# A nanobody against uridine diphosphate glucose pyrophosphatase

Target, uridine diphosphate glucose pyrophosphatase: MNFKNLKEVPFSPSIYIKPKRFTYESRGKNYTWDFIEAKDSVSVLLYHKSLESFVFVRQFRIPLWYHQNNDETYKENANMGYTIELCSGLVDKNLSLEEIAREECVEELGFLPKELEKIGDYYTGFGSGVSKQSFYYAEVDEEDKIAQGGGVDGEQIEAVYVKVCEYESFIKEQIRTPLLDFAYLWFMKHHFKMR

Starting nanobody, numbered sequentially along the chain: EVQLVESGGGLVQPGGSLTLSCAASGSISSRATVAWYRQAPGKKRELVAGILSNGNLDYADSVKGRFTISRDNAKNSVYLQMNSLRAEDTAVYYCAVFSYSDTVYSHWGQGTLVTVSS

Predicted starting complex, target first:
């Protein structure tokens, strides 16, 4: 990981972080609840058929780096600040969820999936910023690669191919949310076939 | 249904330049990805250059700095400017348009031959 001039500056109003405060009365008492207005997202578990591999995103996340930098028990290594994630995009355009899913797969991984299977809708962040995450599954092969991938304009996005049979050993050393492991287990239940 | 017709291929000497054009029979969505591919004899079709749905440009490493993709939405056309041509650029070049929102989301032209030889 290579920084130049990383520094914390005073926070001021942002178009990215929209804090909210609600007050309300319940049973004669007054309460305050602070949270961040979050955007919904779409995520895709992408499976490359010929390679028998998932195609994940490895991405640098400053909030993760900050958390690790402040953790006295964390052993610095080449993965500091990096996550393994599903290909994902924010619902911040007037597009269908499937259009967003396809667009993000092309931008991040270079593949245009033709068929998308809905895995489900899930919520995160109940205490501090609720986000609905819509999960899709897609199968691709090399002929579906229409772009290089790697994200846009200074994004540090890397495609990571992980064979299905190697997932569990690969993931042991990776920072991820439970949703990645959920997607893997969903695949193993619904699509994995012994060879 | 959109039809794509390539033109501008031909014989050119090494170091030369050529402009390929791709005319669409109808409107191409500004959100569609447009791309040029090529296929040399005995090789797999490979991406050459693309304009993604967000406007970002995507080039194969082998053509970076030599080729430039562009599009003119008013003319429903896609272009590939090829400079500093090399023998290994010899191939049939295909125009493609990819839509993310319909059931037929890839449209391909018939191809135009580019031959680079002395």

All structures and binding outcomes described here were computed, not measured.

## Step 1: N56Q and D58N

The N56Q/D58N variant showed poorer predicted binding and was dropped. In the nanobody's CDR2, Asn56 had rested against target Val152, and Asp58 had hydrogen-bonded to the backbone of target Gln148. With one side chain lengthened and the other neutralized, no reliable complex emerged; either edit could have been responsible.

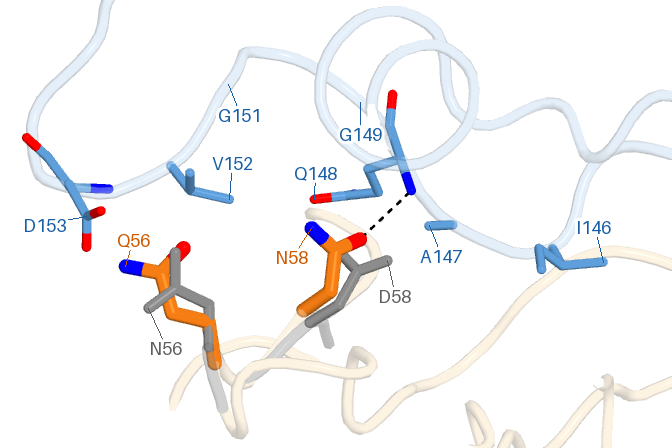
N56Q and D58N near target Gln148 and Val152, with old side chains gray, new ones orange and target residues blue. Here and below, any dashes link polar atoms that lie close in one sampled model; the description keeps to bonds found in a majority of the models.

## Step 2: T33N and D58S

The predicted effect of T33N with D58S was reduced target engagement, so the baseline stood. Binder Thr33, in CDR1, had grazed target Ile146. Asparagine may have been too polar there, or serine too short to keep Asp58's hydrogen bond, but the variant could not be placed with confidence.

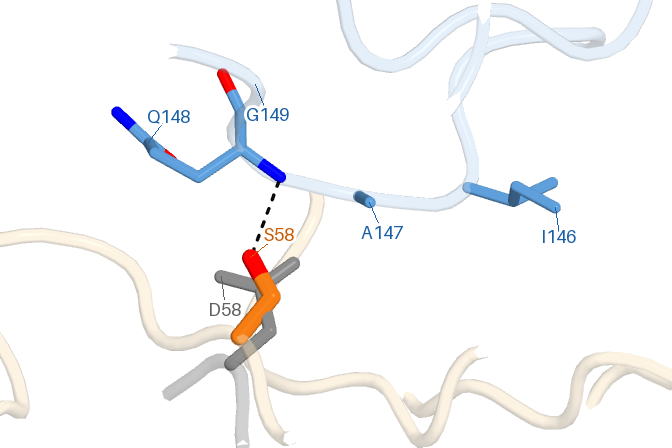
D58S beside target Ala147 and Gln148.

## Step 3: Y100H and S101K

With Y100H and S101K, binding was expected to decrease, and neither was kept. In CDR3, Tyr100 had covered target Arg102, Glu103, Val106 and Leu112, while Ser101 brushed target Glu99. Histidine offered less nonpolar surface, a possible cause, although the new arrangement was uncertain and lysine may have contributed.

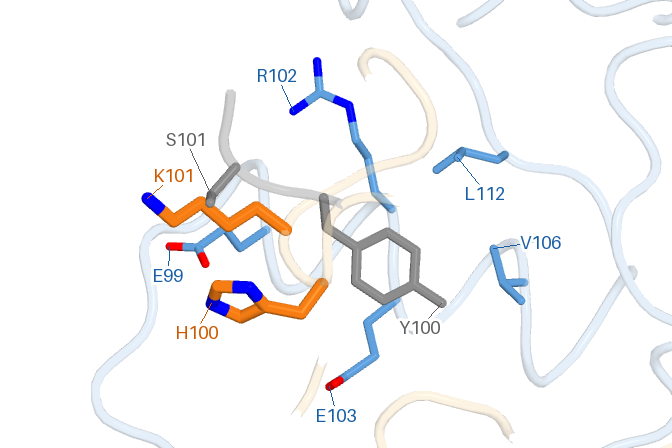
Y100H and S101K laid onto the baseline pose near target Glu99, Arg102 and Leu112.

## Step 4: T33V

The T33V variant showed far better predicted binding and became the baseline. Exchanging a hydroxyl for a methyl group turned a glancing contact with target Ile146 into close packing. Because size hardly changed, a better hydrophobic match was the likely explanation. Framework Tyr37 also moved its hydrogen bond along the target backbone, from Ile146 to Lys145.

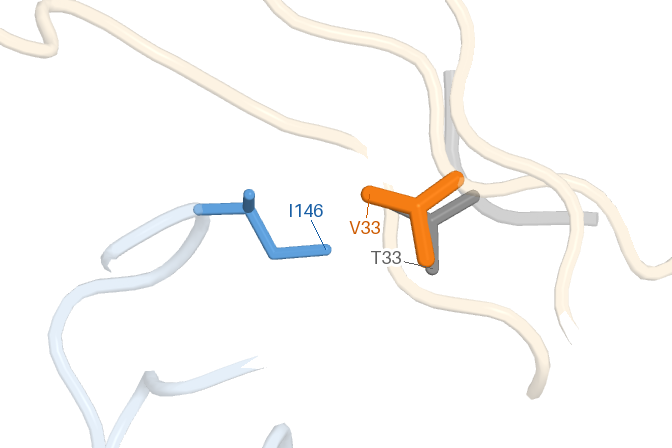
T33V beside target Ile146.

## Step 5: N56R and S106E

Together, N56R and S106E improved modelled engagement, and both were carried forward. Binder Ser106 had lacked a steady partner, whereas Glu106 formed a salt bridge from CDR3 to target Lys114. Position 56 traded packing against target Val152 for light contact with Glu107, Gly149 and Gly150. Neither edit could be credited separately.

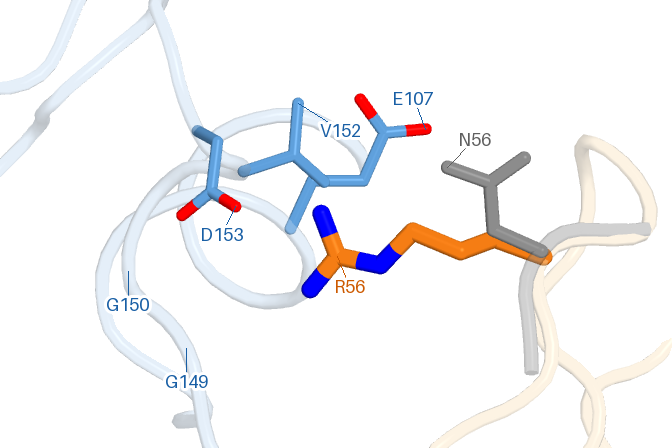
N56R near target Glu107, Gly149, Gly150 and Val152.

## Step 6: R31Q and Y59A

Once R31Q and Y59A were introduced, binding was expected to fall sharply, and the baseline stayed. Arg31 in CDR1 had lain against target Leu95 and formed salt bridges with Glu99 and Glu103; neutral glutamine kept none of this. Binder position 59 only skimmed target Gln148 before and after, making the lost arginine the likelier cause.

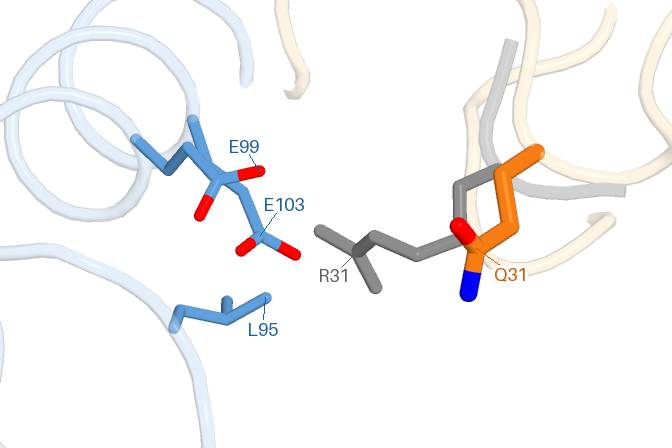
R31Q near target Leu95, Glu99 and Glu103.

## Step 7: R56T and E106S

The R56T/E106S variant showed essentially unchanged predicted binding and was not adopted. Binder Thr56 regained packing against target Val152, while Ser106 gave up the bridge to target Lys114. Either these changes offset each other or the bridge contributed little.

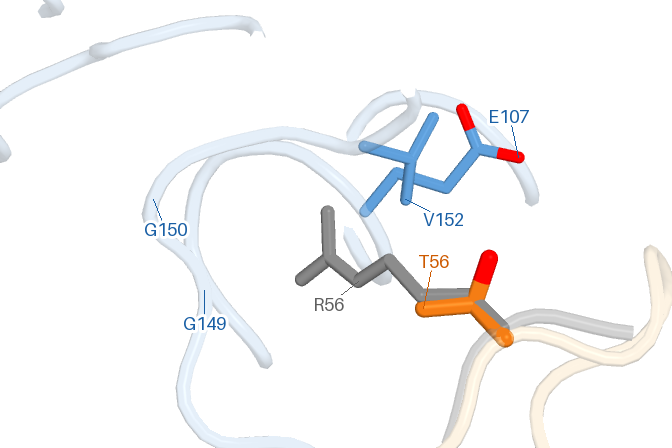
R56T near target Glu107 and Val152.

## Step 8: Y100M and T103G

The computed effect of Y100M with T103G was improved engagement, giving a new baseline. Flexible, nonpolar Met100 retained tyrosine's contacts with target Arg102, Glu103 and Leu112, though not Val106. Binder Gly103 lightly touched target Arg102, where threonine had made no steady contact. In CDR2, Ser53 and Asn54 gained packing against target Glu103 and Glu107, respectively.

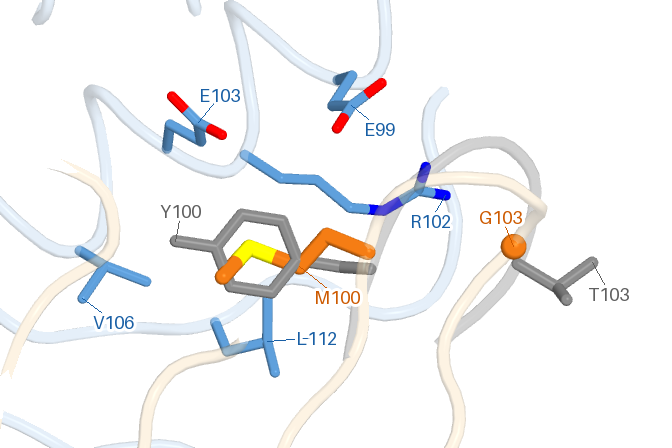
Y100M and T103G near target Arg102, Glu103, Val106 and Leu112.

## Step 9: M100Y

With M100Y, binding was expected to decrease greatly, so methionine stayed. Tyrosine reached the same target residues, but binder Leu52, Ser53 and Asn54 lost packing against the target helix, even as new polar contacts appeared. The rigid ring may have changed how CDR2 sat. This reversal isolated methionine's advantage, at least alongside binder Gly103.

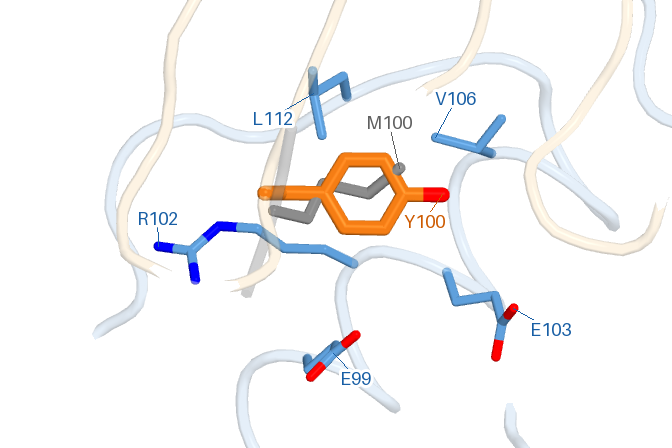
M100Y near target Arg102, Glu103 and Leu112.

## Step 10: R31F and S53K

The R31F/S53K variant showed much poorer predicted binding and was discarded. Binder Arg31 and Ser53 had both met target Glu103, and neither replacement held any steady contact. Phenylalanine could not supply the salt bridge, and lysine, despite its complementary charge, was perhaps too long for serine's place.

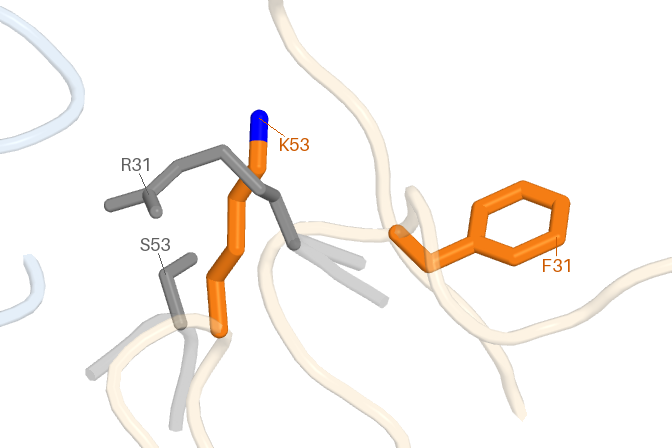
R31F and S53K with the old binder laid onto the new pose, and no target residue near enough to draw.

## Step 11: S29F and E106K

Combining S29F with E106K strongly reduced predicted engagement, leaving the baseline intact. Binder position 29 made no lasting contact in either form. Reversing the charge at 106 replaced the bridge to target Lys114 with one to Asp144. Repulsion from Lys114 was possible, but the contacts did not explain so large a loss.

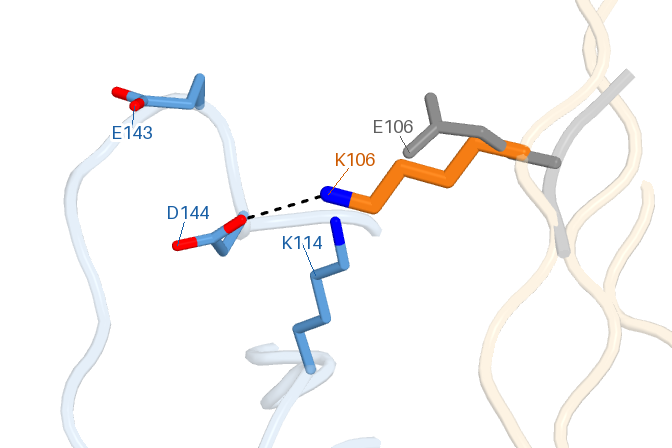
E106K near target Lys114, Glu143 and Asp144.

## Step 12: S53V

After S53V, binding was expected to decrease, and serine was retained. Both side chains packed against target Glu103, so the contacts offered no clear explanation. A small hydroxyl-bearing residue may have suited this acidic surface better than a branched hydrocarbon.

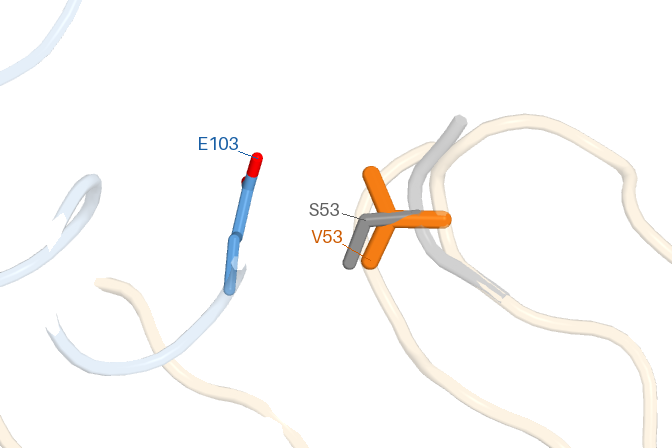
S53V beside target Glu103.

## Step 13: F98P and M100L

The F98P/M100L variant showed far poorer predicted binding and was set aside. Binder Phe98 had spanned target Leu112 and Ile146, with Met100 sharing Leu112. No dependable pose remained. Proline removed the aromatic surface and may have distorted CDR3, though the effect of branched leucine could not be separated.

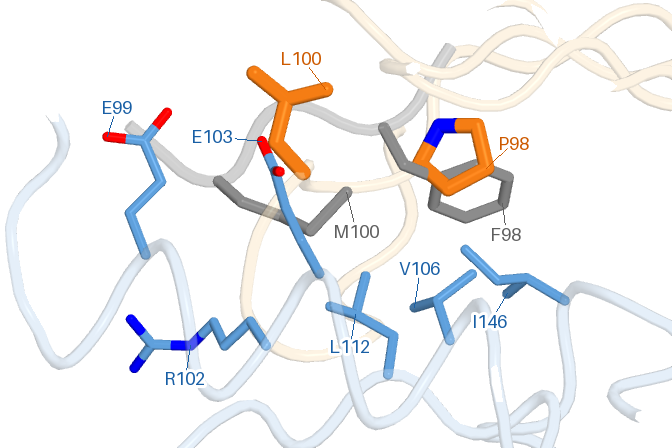
F98P and M100L laid onto the baseline pose near target Arg102, Leu112 and Ile146.

## Step 14: V33F

V33F left modelled engagement comparable to the baseline, and valine stayed. The ring kept contact with target Ile146 and reached Ala147. Neighboring hydrogen bonds were gained, but framework Leu47 lost its packing against target Ile146. The site apparently tolerated extra hydrophobic bulk without rewarding it.

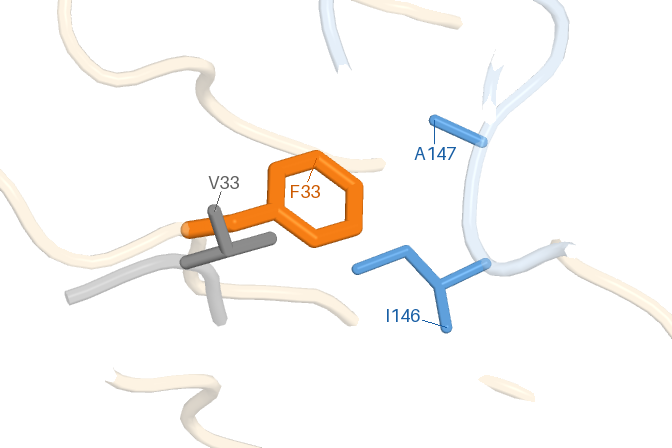
V33F beside target Ile146 and Ala147.

## Step 15: L52D and R56N

With L52D and R56N, binding was expected to drop steeply, and both were rejected. Binder Leu52 had leaned on target Glu107, while Arg56 by now hydrogen-bonded to that residue's backbone and lay against target Gly151. The variant's placement was uncertain, but adding negative charge and removing positive charge beside a glutamate plausibly caused repulsion.

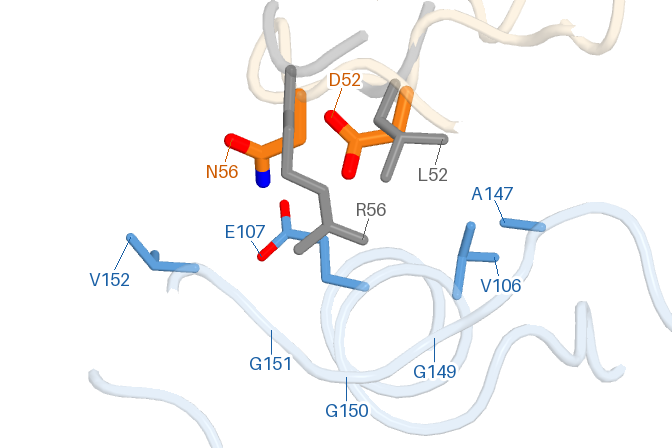
L52D and R56N laid onto the baseline pose near target Glu107 and Gly151.

## Step 16: S53N and G103Q

The S53N/G103Q variant showed much poorer predicted binding and was not kept. Binder Asn53 added hydrogen bonds to target Glu103 and Glu107, but binder Gln103 lost glycine's light contact with target Arg102. Binder Leu47, Leu52 and Asp58 each lost some packing, suggesting that one or both larger side chains disturbed the fit.

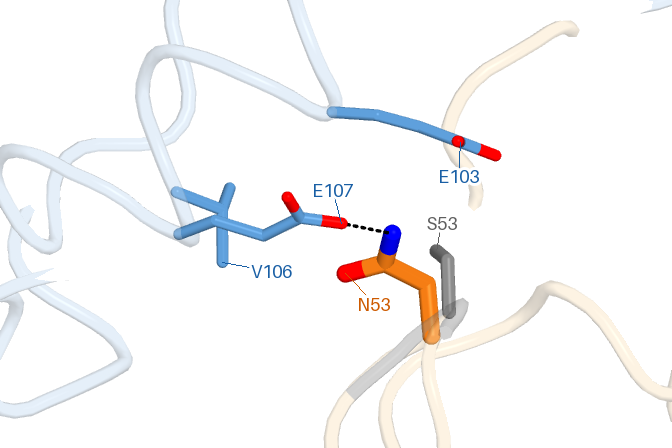
S53N near target Glu103, Val106 and Glu107.

## The resulting design and the target's preferences

The best design came from step 8 and carried T33V, N56R, Y100M, T103G and S106E. It was predicted to bind far better than the starting nanobody, with a confidently modelled interface.

Final nanobody: EVQLVESGGGLVQPGGSLTLSCAASGSISSRAVVAWYRQAPGKKRELVAGILSNGRLDYADSVKGRFTISRDNAKNSVYLQMNSLRAEDTAVYYCAVFSMSDGVYEHWGQGTLVTVSS

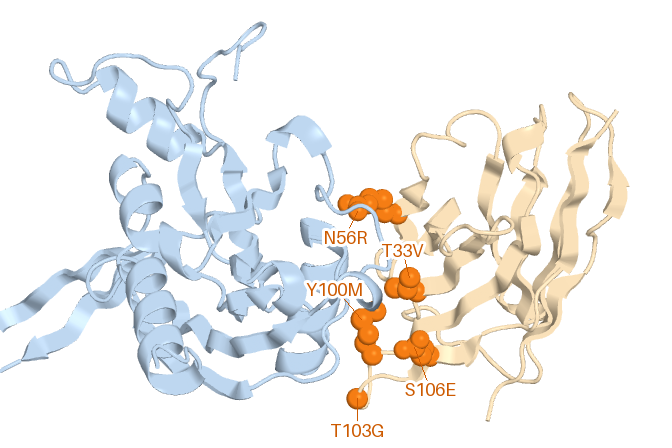
The final complex, with the target pale blue, the binder pale orange and side chains differing from the start as orange spheres.

The predictions favored nonpolar cover over target Leu112, Ile146 and Ala147, supplied by binder Leu47, Phe98 and valine or phenylalanine at 33. Against the target helix, they preferred methionine to tyrosine at binder position 100, with glycine at 103. The helix's acidic Glu103 and Glu107 were best met by the binder's positive Arg31, nonpolar Leu52, small Ser53 and hydrogen-bonding Asn54, while binder Asp58 held the backbone of target Gln148. Binder positions 56 and 106 were more permissive, accepting arginine with glutamate or threonine with serine.

The predictions disfavored variants that removed binder Arg31, Asp58 or Phe98, enlarged Ser53, or placed aspartate at 52 or lysine at 106, although most of this evidence came from paired edits. Extra hydrogen bonds brought no predicted gain when surrounding packing was lost.